Designing a helical minibinder against an ester cyclase

A glutamate stands out in this site on an ester cyclase from Pseudomonadota: a charged side chain on strands that offer mostly hydrophobic ones. A target helix and several loops complete the surface.

Target sequence: MLAPSWEDIPLAPGQAAGPEGIKPIIRMLAQAFPDVQIVVHDMIQELGRIAARAEISGTHLCEIFGIAPTGKKVSFRLHEFHVLEDGRLITTWHMEDWFGLFLQLGQFPPQA

Starting binder, 63 residues: PSLEAKAVALIIILRGKIAGPANGKDEKEVDRLAKELQELINKGASDEEVEEAADKLEDAVYN

That glutamate is target Glu80, initially paired with binder Arg15. The binder has three helices, and the first makes most of the contacts. Each step is compared with the incumbent, the best design so far, and edited positions always belong to the binder. All structures and outcomes here come from computation, with nothing measured at the bench.

Step 1. Glutamine 38 to serine comes out far behind in the prediction. From the second helix, the glutamine hydrogen-bonds to the backbone of target Val36 and rests against target Gln37. Serine loses the bond and only grazes Gln37, so it is probably too short to bridge the gap.

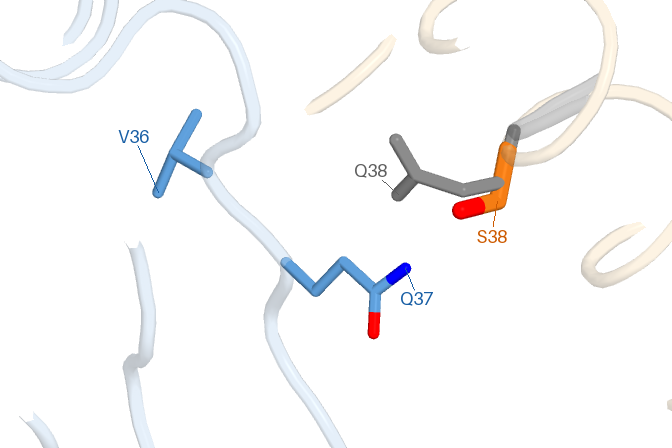
Glutamine 38 to serine near target Val36 and Gln37, with the old side chain gray, the new one orange and the target's residues blue. Dashes in these pictures mark polar contacts in a single prediction; the text goes by what most predictions agree on, which may be fewer bonds.

Step 2. Asparagine 42 to leucine gives a predicted gain. The asparagine, also on the second helix, hardly reaches target Gln37, whereas leucine lies against both Gln37 and Asp35. Polar residues have carbon atoms to bury too, which likely explains the benefit. Leu42 joins the incumbent.

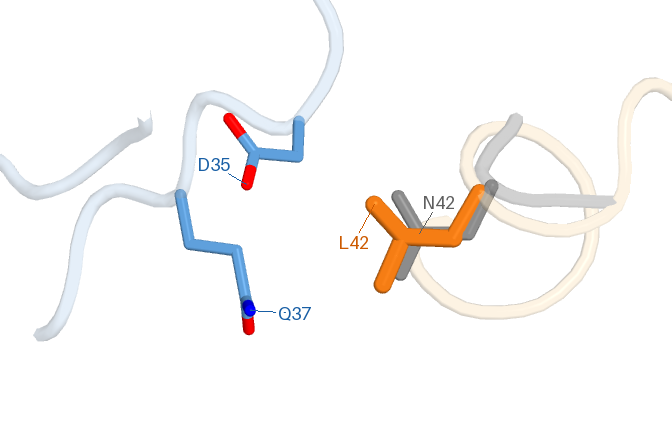
Asparagine 42 to leucine beside target Asp35 and Gln37.

Step 3. With asparagine 23 to threonine, the design falls behind in the prediction. At the end of the first helix, asparagine hydrogen-bonds to the backbone of target Gly87. Threonine still touches Gly87 and adds target Leu84, but apparently buries too little to repay the lost bond.

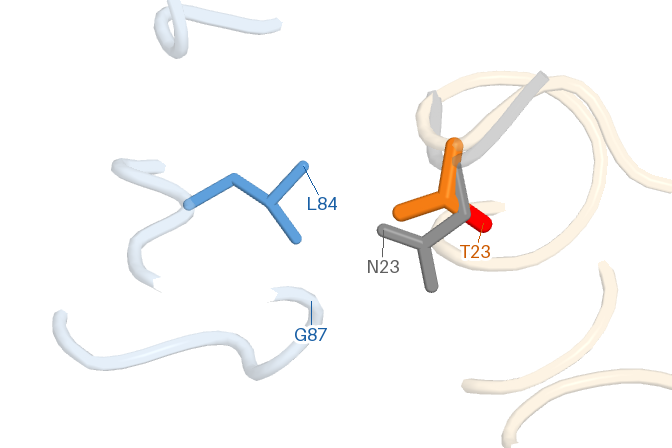
Asparagine 23 to threonine with target Leu84 and Gly87.

Step 4. Alanine 7 to methionine brings a large predicted loss. Alanine sits against Ile26 and Arg27 of the target helix, while the methionine variant cannot be placed reliably on the target. A long side chain plausibly crowds this close meeting of two helices.

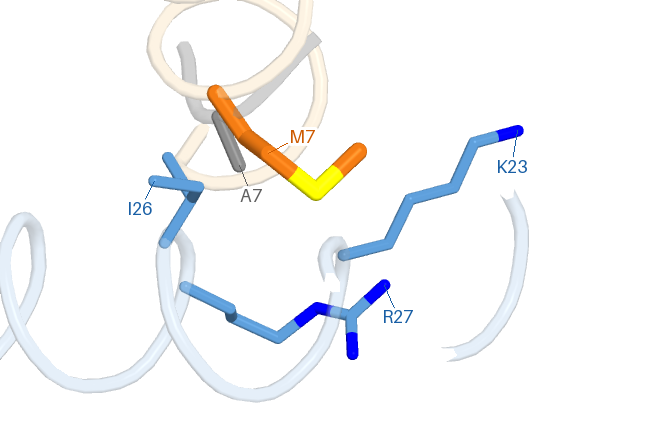
Alanine 7 to methionine near target Lys23, Ile26 and Arg27.

Step 5. Isoleucine 11 to methionine comes out behind in the prediction. One turn further along, isoleucine nestles among target Ile22, Lys23 and Ile26, of which methionine keeps only Ile26. Both are hydrophobic, so the compact, branched shape seems to be what matters.

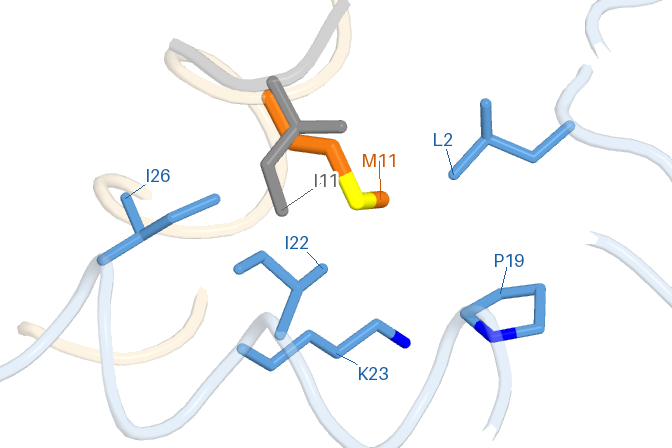
Isoleucine 11 to methionine with target Ile22, Lys23 and Ile26.

Step 6. Glutamate 4 to arginine, lysine 17 to leucine and glutamate 58 to serine together produce a large predicted loss. In the incumbent, Glu4 forms a salt bridge with target Arg27, Lys17 lies on target Val40, and Glu58 brushes target Met1. The variant has no dependable modelled position. Putting a positive charge opposite Arg27 is the natural suspect, though it is not tested alone.

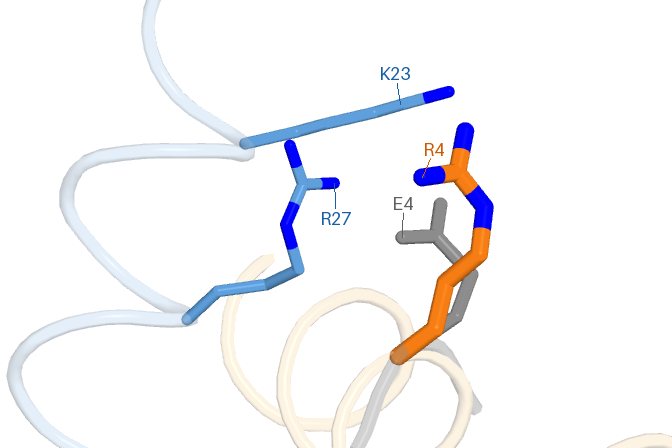
Glutamate 4 to arginine near target Lys23 and Arg27, with the variant laid onto the earlier design's pose.

Step 7. Leucine 3 to glutamate, alanine 7 to leucine and aspartate 31 to isoleucine land far behind in the prediction. Leu3 normally covers target Arg27, Ala30 and Gln31, and binder Asp31 has no lasting contact with the target. Again the placement of the binder becomes uncertain. Crowding at position 7 would echo step 4, but the other edits may contribute.

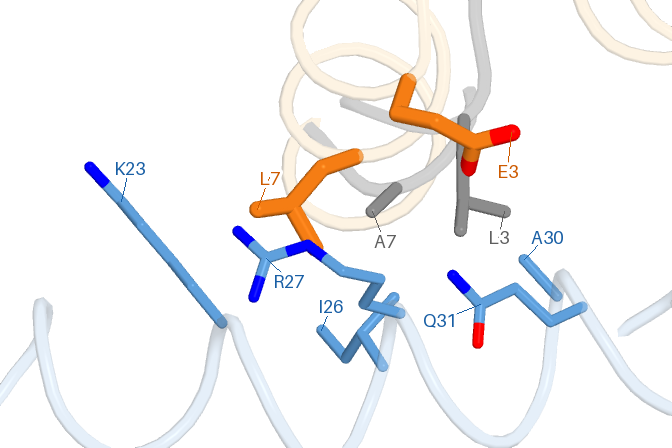
Alanine 7 to leucine and leucine 3 to glutamate near target Ile26, Arg27, Ala30 and Gln31.

Step 8. Arginine 15 to tyrosine, proline 21 to phenylalanine and asparagine 23 to leucine come out ahead in the prediction. Tyr15 gives up the salt bridge to target Glu80, keeps target Leu2 and Leu89, and adds Trp6 and His82. Phe21 retains proline's contact with target Met43 and its backbone hydrogen bond to Gln45, while spreading over Ile44, Gln45 and Ile50. Leu23 trades the bond to target Gly87 for contact with Leu84. Elsewhere, binder Gln38 and Tyr62 gain hydrogen bonds to the backbones of target Ile38 and Gly87, respectively. Broader hydrophobic coverage seems to outweigh the lost polar interactions, though no single edit can claim the credit. All three are carried forward.

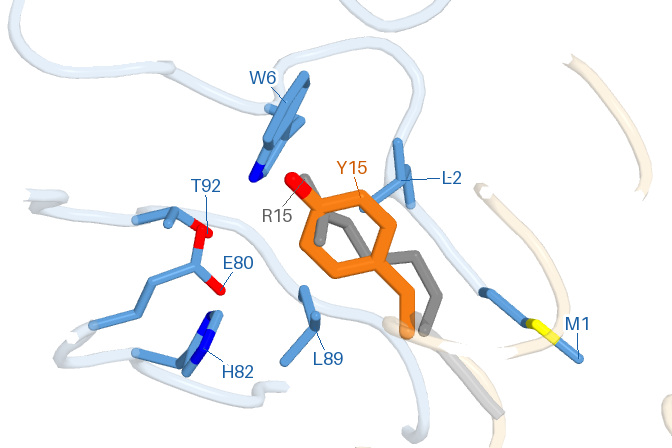
Arginine 15 to tyrosine among target Leu2, Trp6, Glu80, His82 and Leu89.

Step 9. A large predicted loss follows leucine 3 to aspartate, isoleucine 12 to methionine and glutamine 38 to isoleucine. Asp3 loses target Ala30 and forms no salt bridge with Arg27. Met12 touches target Met1 just as isoleucine does. The isoleucine at 38 cannot make glutamine's hydrogen bonds to the backbones of target Val36 and Ile38, which, given step 1, is probably part of the cost.

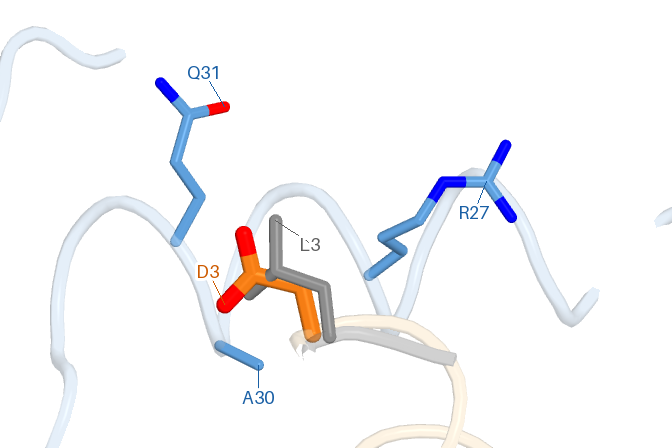
Leucine 3 to aspartate beside target Arg27, Ala30 and Gln31.

Step 10. Isoleucine 13 to phenylalanine, isoleucine 18 to histidine and leucine 42 to histidine finish far behind in the prediction. Ile18 fills a patch formed by target Ile50, Ala52, His82 and Leu89. Histidine there hydrogen-bonds to target Glu80 and His82 and touches Val40, but leaves the patch's aliphatic residues. Phe13 gains contact with target Ile38 as binder Leu10 and Leu14 lose it, and His42 keeps leucine's partners. The new bonds apparently cannot offset the disrupted hydrophobic packing.

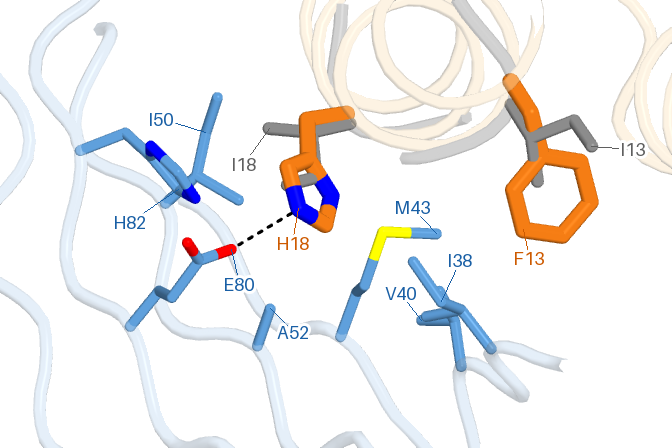
Isoleucine 18 to histidine and isoleucine 13 to phenylalanine with target Ile38, Ile50, Ala52, Glu80 and His82.

Step 11. Isoleucine 12 to tyrosine, glycine 16 to leucine and glutamate 58 to tryptophan come out about level in the prediction. All three new side chains touch target Met1, which the isoleucine and glutamate already do. A chain terminus is often mobile, so more bulk around it may buy little. The incumbent stays.

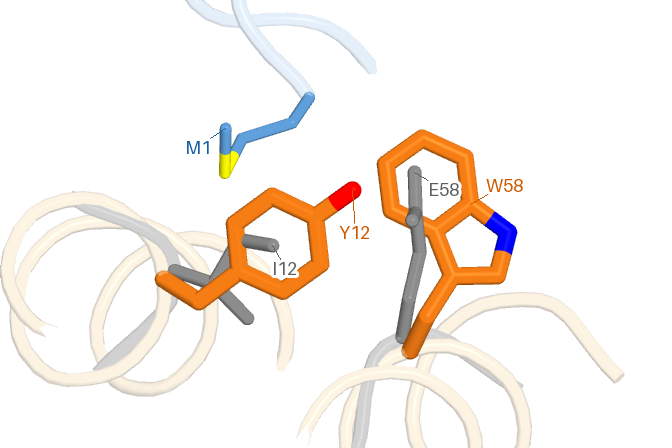
Isoleucine 12 to tyrosine and glutamate 58 to tryptophan around target Met1.

Step 12. The predicted loss is large for leucine 10 to phenylalanine, phenylalanine 21 to leucine and leucine 42 to arginine. Phe10 keeps target Ile26, Val36 and Ile38, but Leu21 no longer reaches target Ile44 or Ile50. Arg42 leaves target Asp35, despite the opposite charge, and only skims Gln37. Binder Gln38 also loses its bond to target Val36. These edits seem to undo packing gained in steps 2 and 8.

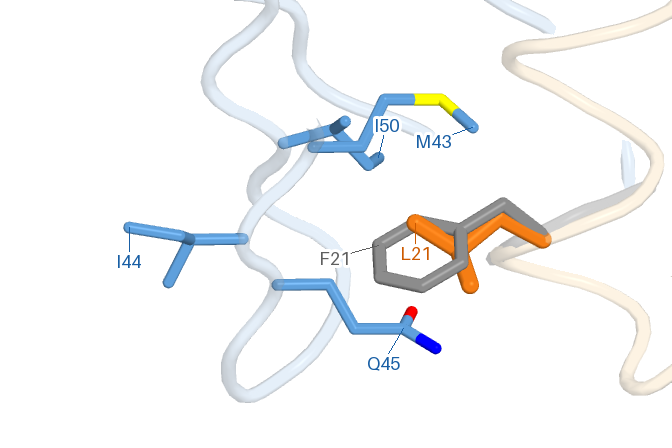
Phenylalanine 21 to leucine over target Met43, Ile44, Gln45 and Ile50.

Step 13. Lysine 17 to leucine, phenylalanine 21 to alanine and tyrosine 62 to asparagine come out behind in the prediction. Leu17 takes over lysine's contact with target Val40. Ala21 keeps target Met43 and the backbone bond to Gln45 but gives up the rest of the ring's footprint. Asn62, on the third helix, still bonds to the backbone of target Met1 but loses Gly87. Either missing aromatic could explain the drop.

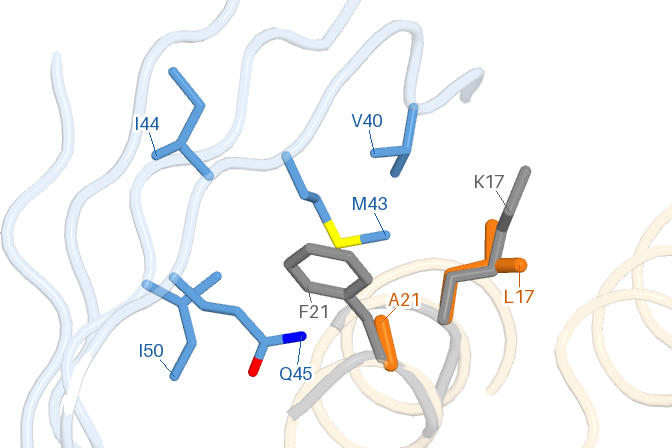
Phenylalanine 21 to alanine and lysine 17 to leucine with target Val40, Met43, Ile44, Gln45 and Ile50.

Step 14. Leucine 3 to phenylalanine, leucine 10 to methionine and leucine 23 to phenylalanine yield a large predicted loss. Phe3 holds on to target Gln31 but not Arg27 or Ala30, Met10 slips off target Ile38, and Phe23 finds no new partner. The longer or bulkier side chains appear to fit less well than the leucines, although their separate effects are unknown.

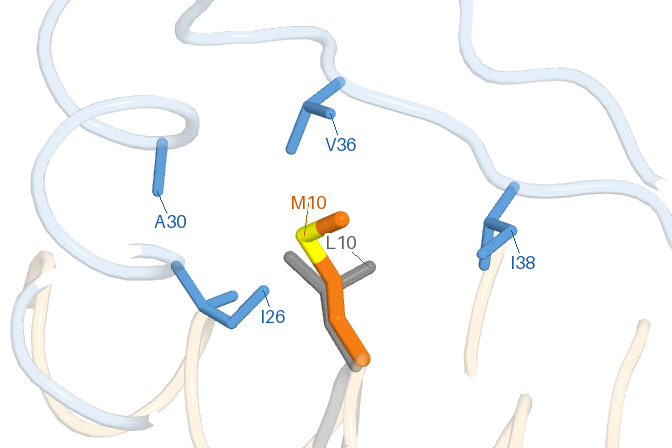
Leucine 10 to methionine near target Ile26, Ala30, Val36 and Ile38.

Step 15. Alanine 19 to phenylalanine ends up behind in the prediction. Where alanine just grazes target Leu84, the ring meets Met1, Leu84, Arg88 and Leu89. Further back along the helix, however, binder Lys6 loses target Ala30, Ile11 loses target Ile22, and Ile12 loses target Met1. The ring may act as a wedge, gaining local contact while unseating the helix.

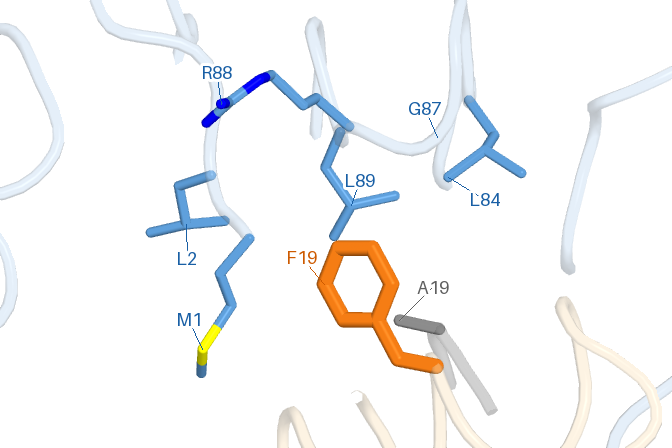
Alanine 19 to phenylalanine among target Met1, Leu84, Arg88 and Leu89.

Step 16. Isoleucine 18 to glutamine, valine 61 to isoleucine and tyrosine 62 to phenylalanine fall far behind in the prediction. Like histidine in step 10, Gln18 hydrogen-bonds to target Glu80 and His82 while losing Ile50 and Leu89. Phe62, lacking the hydroxyl, loses the bonds to the backbones of target Met1 and Gly87, and Ile61 drops valine's faint contact with Met1. The recurring pattern suggests that position 18 is better off hydrophobic, though neither step isolates it.

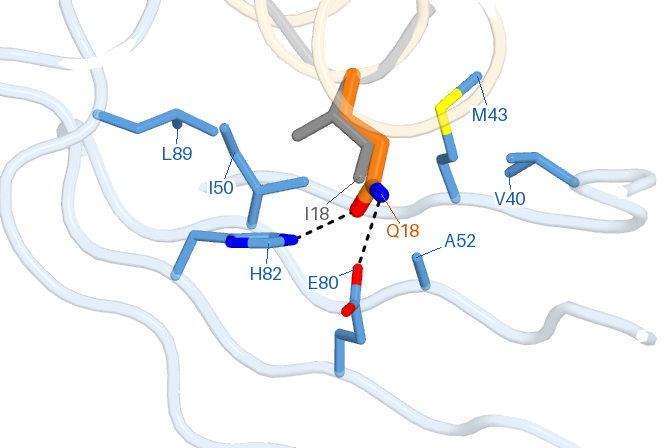
Isoleucine 18 to glutamine with target Ile50, Ala52, Glu80, His82 and Leu89.

Step 17. Isoleucine 13 to methionine, alanine 19 to tyrosine and phenylalanine 21 to isoleucine give a large predicted loss. Tyr19 meets the same residues as the ring in step 15 and adds hydrogen bonds to the backbones of target Met1 and Leu89. Yet binder Lys6 and Ile11 again lose target Ala30 and Ile22, consistent with a wedge. Ile21 also covers less than phenylalanine, and Met13 loses a marginal contact with target Ile38.

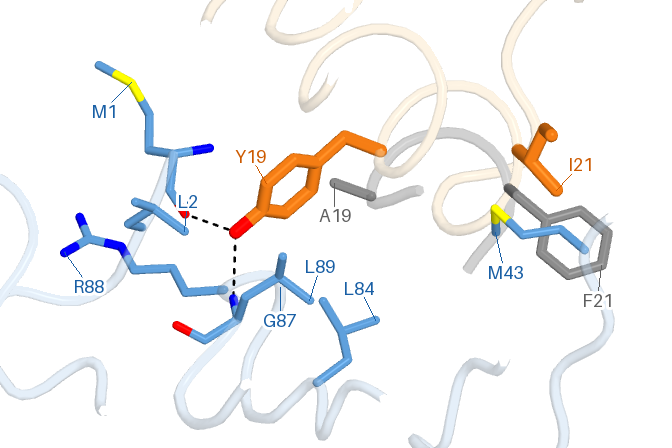
Alanine 19 to tyrosine and phenylalanine 21 to isoleucine with target Met1, Met43, Leu84, Arg88 and Leu89.

Step 18. Isoleucine 12 to threonine leaves the prediction essentially unchanged, and the incumbent stands. Either side chain touches target Met1. Together with step 11, this suggests a position that tolerates a range of sizes and polarities.

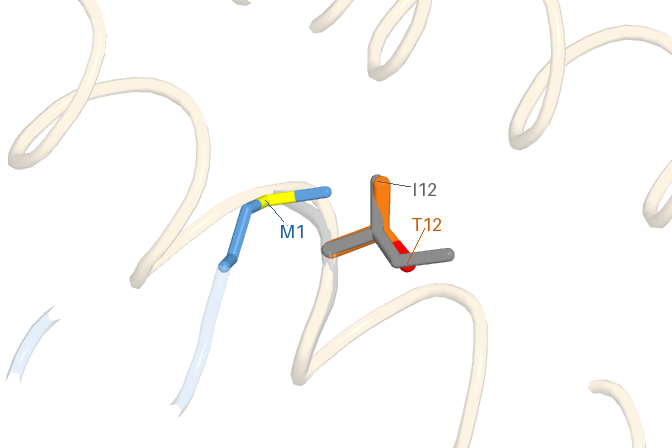
Isoleucine 12 to threonine beside target Met1.

Step 19. Leucine 3 to glutamate, alanine 7 to valine and lysine 17 to glutamine come out ahead in the prediction. Glu3 gives up target Ala30 but forms a salt bridge with Arg27 and a hydrogen bond to Gln31, which the shorter aspartate in step 9 does not. Val7 keeps target Ile26 and Arg27 and adds Lys23, and Gln17 stays on target Val40. The credit cannot be divided, but Glu3 also appears in step 7, which points to Leu7 or Ile31 as the trouble there. All three edits are kept.

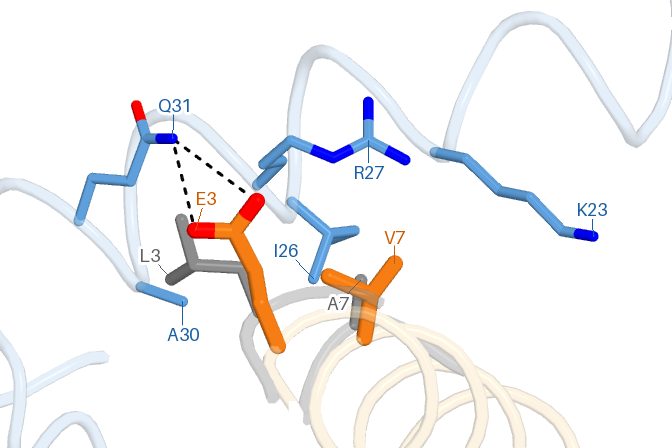
Leucine 3 to glutamate and alanine 7 to valine with target Lys23, Ile26, Arg27 and Gln31.

This is the best design overall, far ahead of the start in the prediction and with a confidently modelled interface. It carries the edits from steps 2, 8 and 19.

Final binder: PSEEAKVVALIIILYGQIAGFALGKDEKEVDRLAKELQELILKGASDEEVEEAADKLEDAVYN

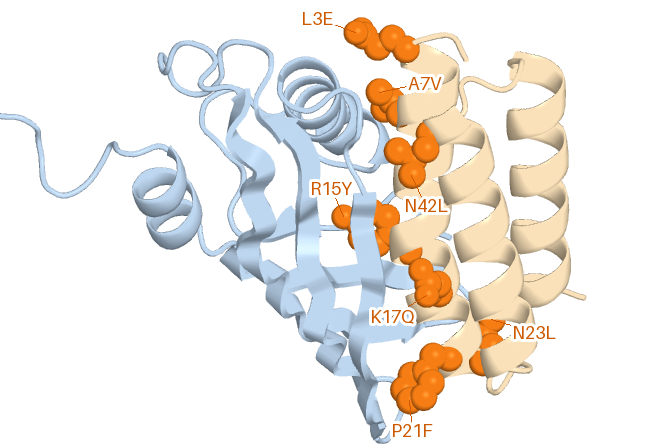
The whole final complex, with the target pale blue, the binder pale orange and side chains that differ from the start shown as orange spheres.

For this target, the predictions favor a helix with a well-fitted hydrophobic face. Binder Leu10, Ile11 and Leu14 cover target Ile22, Ile26, Val36 and Ile38, while Ile18 fills the patch around target Ile50 and Leu89. Aromatics suit position 15, toward target Trp6 and His82, and position 21, across target Met43 to Gln45. Leucines at 23 and 42 cover the edges, and positions 7 and 19 are best kept small.

The favored polar contacts lie around that core: glutamates at 3 and 4 facing target Arg27, and Gln38 and Tyr62 reaching the target backbone. The predictions argue against long side chains at 7, rings at 19, methionine at 11 and losing the glutamine at 38. Less directly, they discourage a positive charge at 4 and polar residues at 18, and they show no reward for extra bulk around target Met1. Conspicuous as target Glu80 is, the best design leaves it unpaired and covers the hydrophobic surface around it.